The target is a bacterial KTSC domain-containing protein, possibly just one domain of it. The site in question spans several strands, a helix and neighbouring loops.

Target sequence: MRFEDVYFSKEDRYSIGLETDSGRYYISIPVSNGLVDYEEYYAIDTEQYKLFLGNKSAAIPFVEACRRHEHDDLLIQKPGTNRGTPV

The binder is a nanobody, with three variable loops (CDR1 to CDR3) on a supporting framework.

Starting sequence: QVQLVESGGGLVQAGGSLRLSCAASGFTDSILAMAWFRRAPGKEREFVAAIELIADIPFYTDSVKGRFTISRDHAKNTVSLQMNSLRPEDTAVYYCAAKTLDSSPSSPDIYGYWGQGTRVTVSA

Residues are numbered sequentially along each chain, not by an antibody scheme. None of these binders has been made or tested; all structures and binding effects are predictions. Each step mutates the reference, the best design so far, which at first is the starting sequence. Mutated residues always belong to the binder.

## Step 1: D109T, Y111K

Q: In CDR3, Asp109 hydrogen-bonds to target Thr46. Tyr111 lies along the target's Thr20–Gly23 loop, bonding to its backbone. If the D109T, Y111K variant were made, would it lose grip?

A: Yes, its predicted grip would loosen greatly, with no reliable binding pose. A flexible lysine probably cannot replace a broad ring against the loop, though D109T may share the blame.

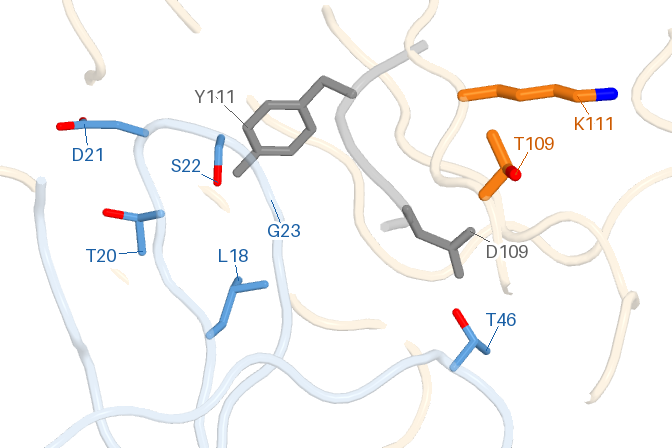
Y111K and D109T near target Thr20, Ser22 and Thr46, with old side chains gray, new ones orange and target residues blue. Throughout, dashed lines are the polar contacts of just the one model drawn; only those that persist from model to model count as bonds in the text.

## Step 2: K99M, S107G, I110L

Q: In CDR3, Lys99 bonds to the backbone of target Gly23 and rests against target Tyr25. Ile110 contacts target Ser22 and Arg24; Ser107 has no lasting partner. True or false: K99M, S107G and I110L strengthen binding.

A: False; predicted binding gets much weaker, and no convincing complex forms. Methionine cannot donate lysine's hydrogen bond, which is one plausible cause.

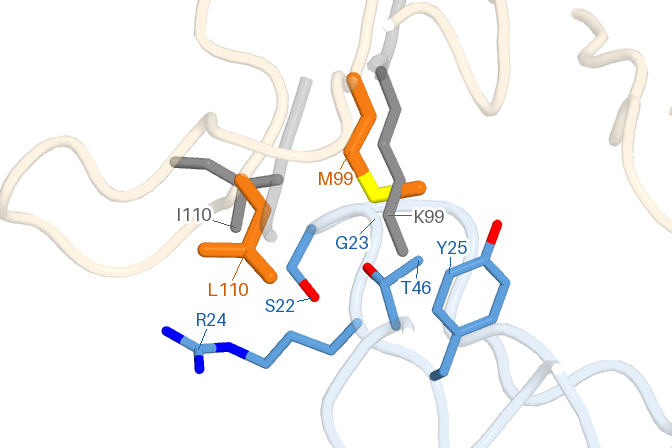
K99M and I110L beside target Ser22, Gly23, Arg24 and Tyr25.

## Step 3: P58T, I110L

Q: Pro58 in CDR2 makes no consistent contact, while Ile110 leans on target Ser22 and Arg24. Would P58T with I110L disrupt binding?

A: No, the pair enhances predicted binding and is carried forward. Leu110 keeps the same partners and Thr58 gains none, so contacts do not explain the gain. I110L now seems an unlikely culprit in step 2.

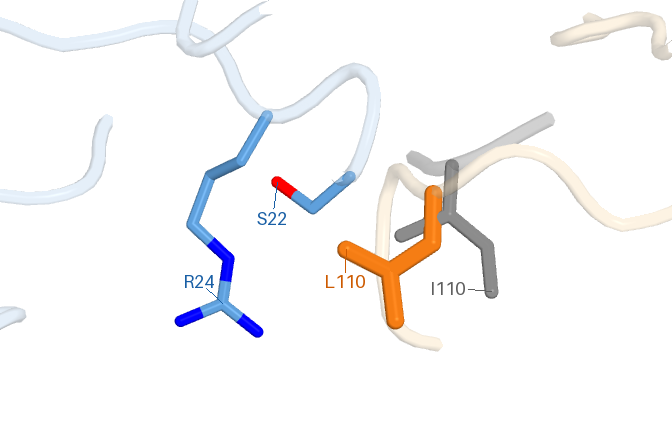
I110L beside target Ser22 and Arg24.

## Step 4: P105S, P108R

Q: In CDR3, Pro105 has no regular partner and Pro108 only grazes target Arg24. Is this binder improved by P105S and P108R?

A: It appears so in the prediction, and both join the reference. Neither new residue holds the target, although binder Phe59 regains its starting contact with target Val6. Removing the rigid prolines may let CDR3 settle more comfortably.

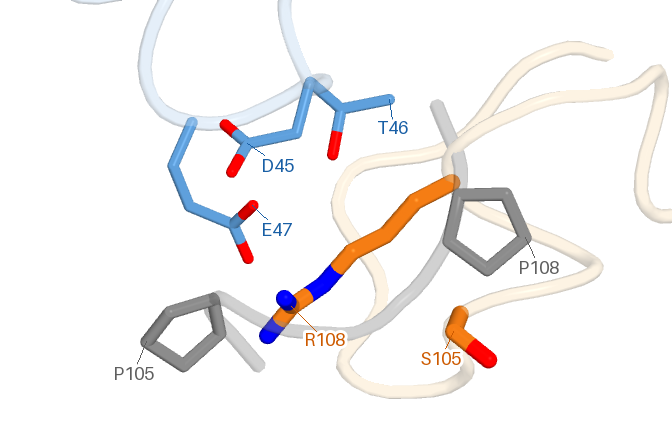
P108R and P105S with target Asp45, Thr46 and Glu47.

## Step 5: A33V, A55R, K99R

Q: Ala33 in CDR1 brushes target Tyr25, Ala55 in CDR2 brushes target Val6, and Lys99 bonds to target Gly23. Would an A33V, A55R, K99R variant lose grip?

A: Yes, its modelled grip would loosen sharply, leaving no dependable pose. All three side chains grow, so crowding is possible, but none can be singled out.

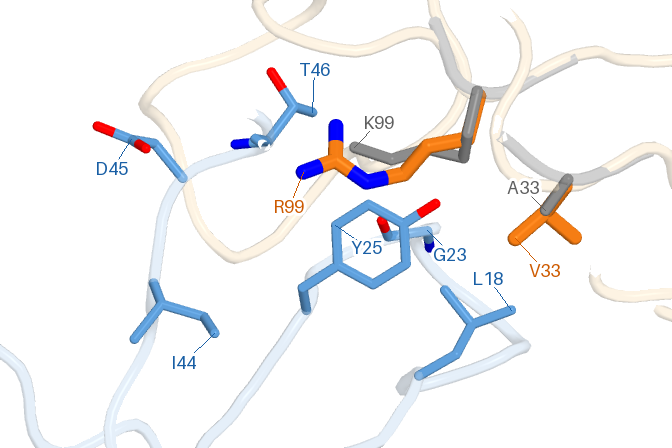
K99R and A33V near target Leu18, Gly23 and Tyr25.

## Step 6: D102E, Y111S

Q: Asp102 in CDR3 skims target Thr46, while Tyr111 covers target Thr20, Ser22 and Gly23. True or false: D102E with Y111S strengthens binding.

A: False; computed binding gets far weaker, with no credible pose. D102E is a mild change at a marginal contact, making the lost ring the likelier cause.

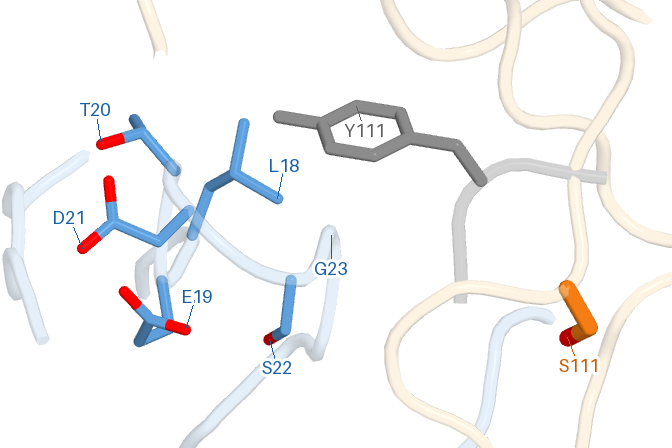
Y111S beside target Thr20, Asp21, Ser22 and Gly23.

## Step 7: A33L, D109M

Q: Ala33 just reaches target Tyr25, and Asp109 now only brushes target Ser22 to Arg24. Would A33L with D109M disrupt binding?

A: Yes, predicted binding suffers, though less severely than in step 6. Leu33 presses against target Leu18, and Met109 adds faint contacts with target Ile44 and Asp45. The contacts leave the decline unexplained; touching more of the target need not mean fitting better.

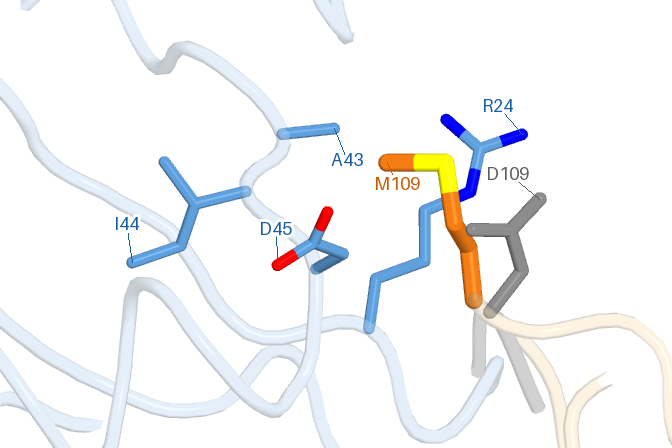
D109M near target Arg24, Ile44 and Asp45.

## Step 8: D109T, Y111A

Q: Asp109 sits at the edge of the target loop that Tyr111 covers and bonds to. Is this binder improved by D109T and Y111A?

A: It appears not; predicted binding worsens greatly and the pose becomes uncertain. Lysine, serine and alanine at 111 all accompany this result, which implicates the missing tyrosine without isolating it.

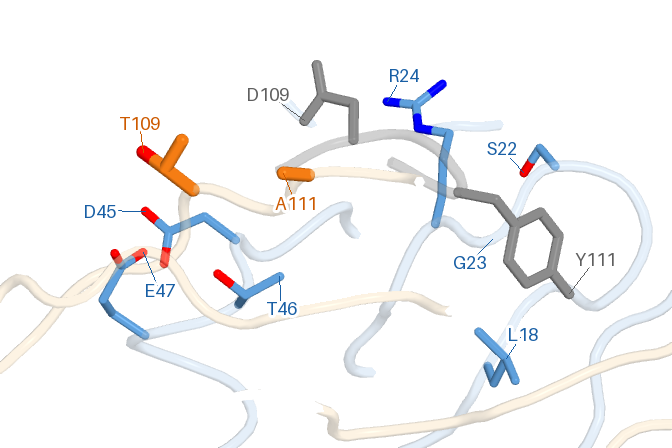
Y111A and D109T near target Ser22, Gly23 and Arg24.

## Step 9: L32N, K99N

Q: Leu32 in CDR1 rests on target Tyr25 and Thr46, and Lys99 on target Gly23 and Tyr25. If the L32N, K99N variant were made, would it lose grip?

A: Yes, its expected grip would be much looser. Asn99 keeps the bond to target Gly23, while Asn32 retains target Thr46 and forms a backbone hydrogen bond with target Tyr25. Neither packs against that tyrosine, suggesting that polar bonds do not replace nonpolar cover here.

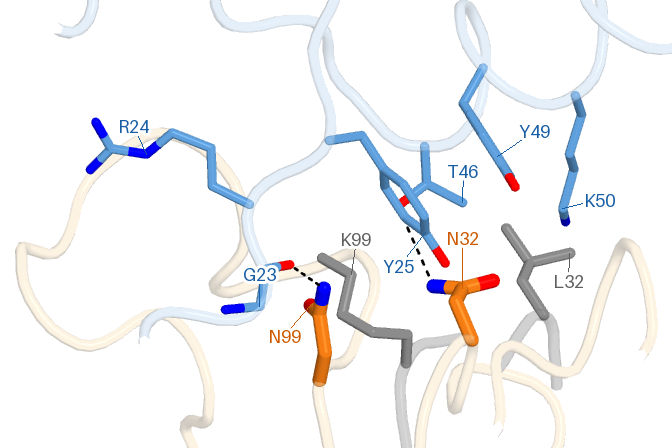
L32N and K99N around target Gly23, Tyr25 and Thr46.

## Step 10: A55W, T100Q, R108Y

Q: Ala55 grazes target Val6, Thr100 in CDR3 grazes target Thr46, and Arg108 has no stable partner. True or false: A55W, T100Q and R108Y strengthen binding.

A: False; modelled binding gets much weaker. Only Trp55 finds a partner, target Tyr49. The pose shifts, separating binder Leu101 from target Thr46 and undoing binder Tyr111's packing against target Thr20. The bulky tryptophan may lever the binder out of place.

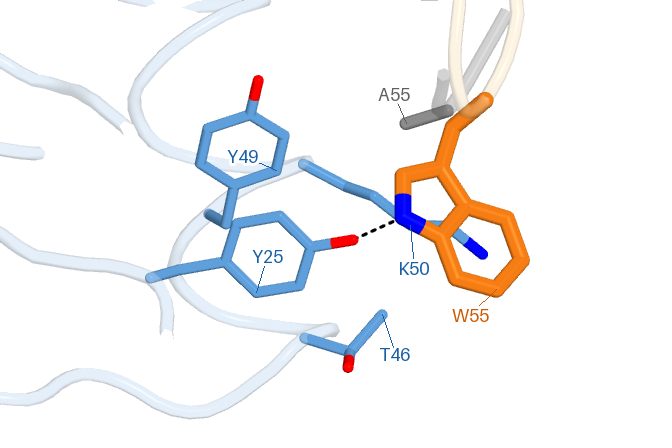
A55W with target Tyr25, Tyr49 and Lys50.

## Step 11: A33I, K99R, R108F

Q: Ala33 scarcely meets target Tyr25, Lys99 holds target Gly23 and Tyr25, and Arg108 remains unengaged. Would A33I, K99R and R108F disrupt binding?

A: No, they enhance predicted binding, and all enter the reference. Ile33 nestles against target Leu18, Gly23 and Tyr25. Arg99 bonds to both target Gly23 and Thr46, while Phe108 makes only glancing contacts. The backbone bond to target Ser22 passes from binder Tyr111 to Leu110.

Better filling and arginine's extra bond probably help. K99R also features in step 5, however, so the accompanying mutations matter.

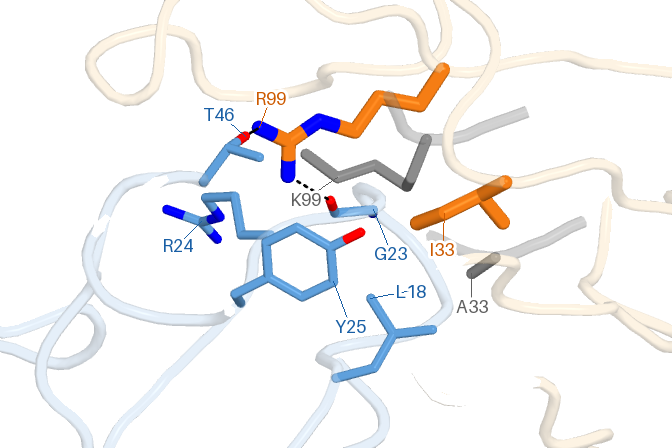
K99R and A33I among target Leu18, Gly23, Tyr25 and Thr46.

## Step 12: F59N, D109R, L110Y

Q: Phe59 in CDR2 covers target Glu4, Val6, Leu18 and Thr20. Asp109 skims target Asp21 and Ser22; Leu110 meets target Gly23 and Arg24. Is this binder improved by F59N, D109R and L110Y?

A: It appears not; computed binding worsens sharply, with no trustworthy pose. Small, polar asparagine probably covers the largely nonpolar strand patch poorly, though the CDR3 mutations may contribute.

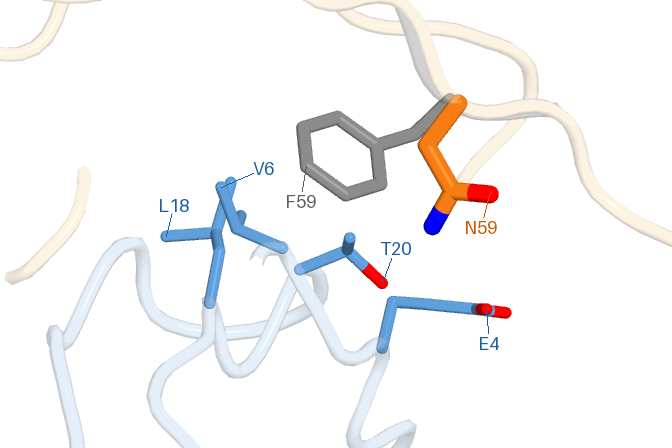
F59N over target Glu4, Val6, Leu18 and Thr20.

## Step 13: I57F, S105Y, D109Y

Q: Ile57 in CDR2 sits against target Val6, Ser105 is unengaged, and Asp109 brushes target Asp21 and Ser22. Would an I57F, S105Y, D109Y variant lose grip?

A: Yes, its predicted grip would loosen greatly. The new rings meet target Val6, Asp45 and Ser22 respectively. Binder Ile54 gains target Tyr25, while binder Glu52 loses target Leu18. These contacts do not readily explain so large a drop.

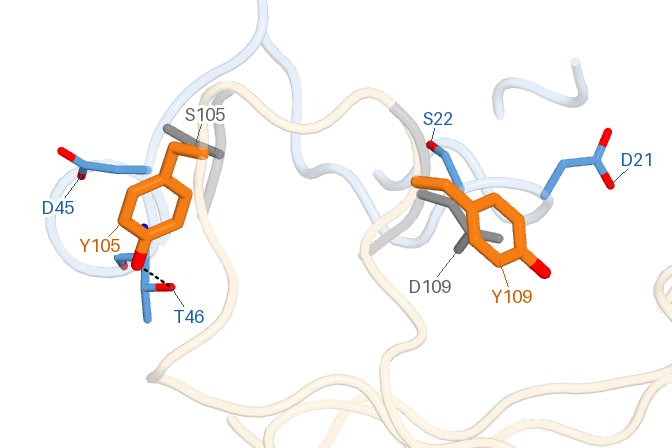
S105Y and D109Y beside target Ser22 and Asp45.

## Step 14: I33Y, S105R

Q: Ile33 fits against target Leu18, Gly23 and Tyr25; Ser105 holds nothing consistently. True or false: I33Y with S105R strengthens binding.

A: False; predicted binding gets far weaker, without a settled pose. Tyrosine may be too large for isoleucine's space, although an effect of S105R cannot be excluded.

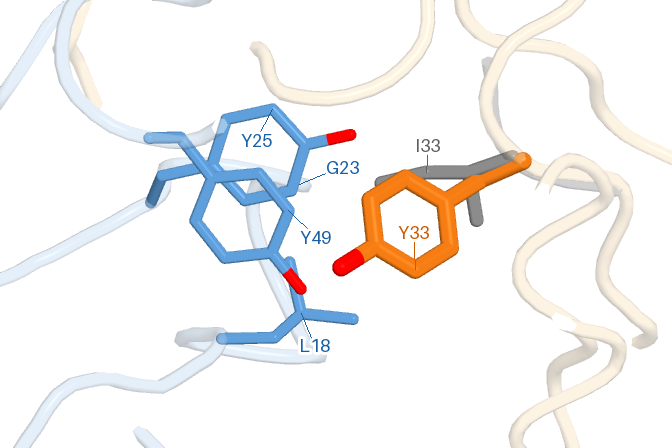
I33Y among target Leu18, Gly23, Tyr25 and Tyr49.

## Step 15: I33A, R99K, D109G

Q: Ile33 contacts target Leu18, Gly23 and Tyr25, Arg99 bridges target Gly23 and Thr46, and Asp109 grazes the target loop. Would I33A, R99K and D109G disrupt binding?

A: Yes, modelled binding is badly disrupted. Ala33 loses contact, Lys99 lacks the bond to target Thr46, and binder Leu110 loses its bond to target Ser22. This reversal supports the reading of step 11, though Gly109, still marginal, could also slacken CDR3.

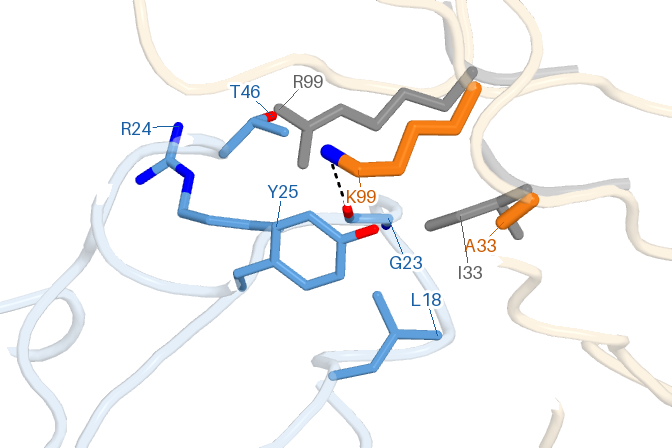
R99K and I33A near target Leu18, Gly23, Tyr25 and Thr46.

## Step 16: I54T, D109Q, L110N

Q: Ile54 in CDR2 lies against Tyr49 and Lys50 of the target helix. Leu110 holds the target's Ser22–Arg24 stretch, beside the lightly engaged Asp109. Is this binder improved by I54T, D109Q and L110N?

A: It appears not; predicted binding worsens greatly, and no clear pose emerges. Two nonpolar contacts turn polar together, which may weaken separate parts of the interface.

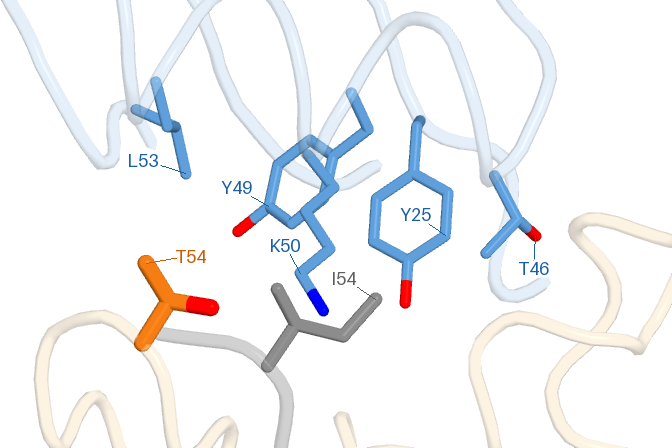
I54T beside target Tyr49, Lys50 and Leu53.

## Step 17: I54T, R99L

Q: Ile54 meets target Tyr49 and Lys50, and Arg99 bonds to target Gly23 and Thr46. If the I54T, R99L variant were made, would it lose grip?

A: Yes, its computed grip would be far looser. Thr54 contacts target Leu53 instead, and binder Glu52 loses its bond to target Tyr25. Leu99 rests on target Gly23 and Tyr25, but its side chain cannot hydrogen-bond. Either mutation could be responsible.

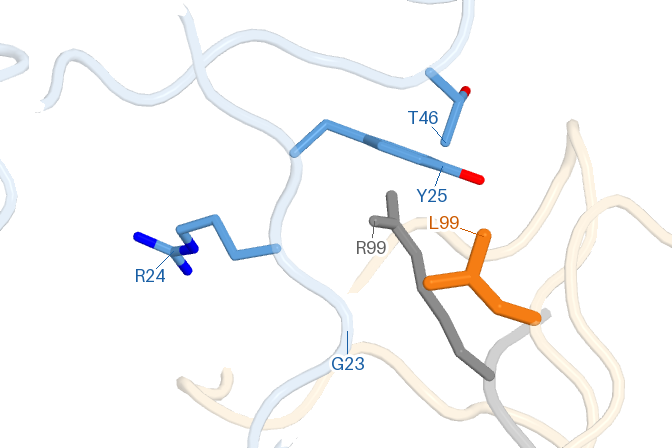
R99L near target Gly23, Tyr25 and Thr46.

## Step 18: S105L, S107D

Q: Neither Ser105 nor Ser107 stays in contact with the target. True or false: S105L with S107D strengthens binding.

A: False; predicted binding is essentially unchanged, so the reference stays. Both new residues form backbone hydrogen bonds with target Arg24, and Leu105 meets target Asp45. Such edge contacts may only repay the cost of displacing water and ordering the loop.

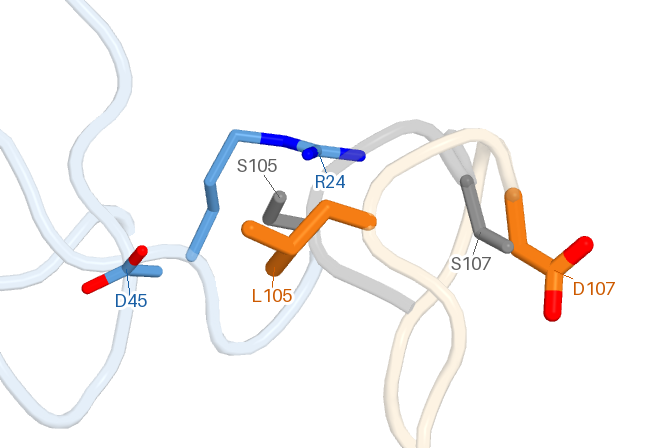
S105L and S107D beside target Arg24 and Asp45.

## Step 19: E52R, Y111I

Q: Glu52 in CDR2 bonds to target Tyr25 and Tyr49 and touches target Leu18, while Tyr111 lines the target loop. Would E52R with Y111I disrupt binding?

A: Yes, predicted binding is severely disrupted, with no reliable pose. Arginine replaces a hydrogen-bond acceptor with a longer donor, and isoleucine lacks tyrosine's ring and hydroxyl. Either loss might suffice.

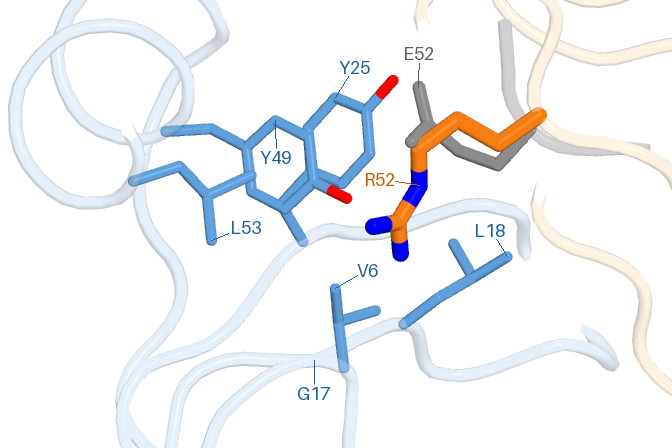
E52R near target Leu18, Tyr25 and Tyr49.

## What the target wants

The best design comes from step 11 and is predicted to bind far better than the start, in a confidently modelled pose. It carries A33I, P58T, K99R, P105S, P108F and I110L.

Final sequence: QVQLVESGGGLVQAGGSLRLSCAASGFTDSILIMAWFRRAPGKEREFVAAIELIADITFYTDSVKGRFTISRDHAKNTVSLQMNSLRPEDTAVYYCAARTLDSSSSSFDLYGYWGQGTRVTVSA

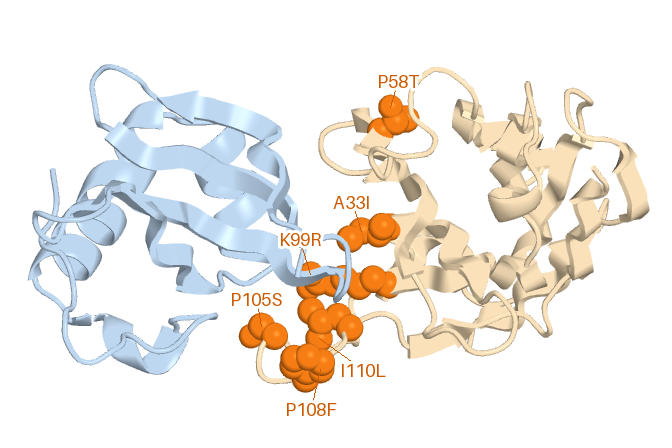
The final complex, with the target pale blue, the binder pale orange and side chains that differ from the start as orange spheres.

Because mutations always come in groups, preferences at single positions are inferences. Around target Tyr25, the predictions favor close packing combined with hydrogen bonds: binder Leu32 and Ile33 for nonpolar contact, an acceptor such as Glu52, and a long donor such as Arg99, which reaches target Gly23 and Thr46.

Along the target loop they favor aromatic Tyr111 with Leu110, backed by framework Phe37 and Phe47, which go untested. They also favor nonpolar binder residues on the target strands (Phe59 and Ile57) and helix (Ile54).

The predictions argue against replacing Tyr111, reversing the charge at 52, putting a short or nonpolar side chain at 99, making nonpolar contacts polar, or adding large rings at 33, 55 or 57. They favor a CDR3 without prolines at 105 and 108, but show no benefit from extra contacts at 105, 107 or 109.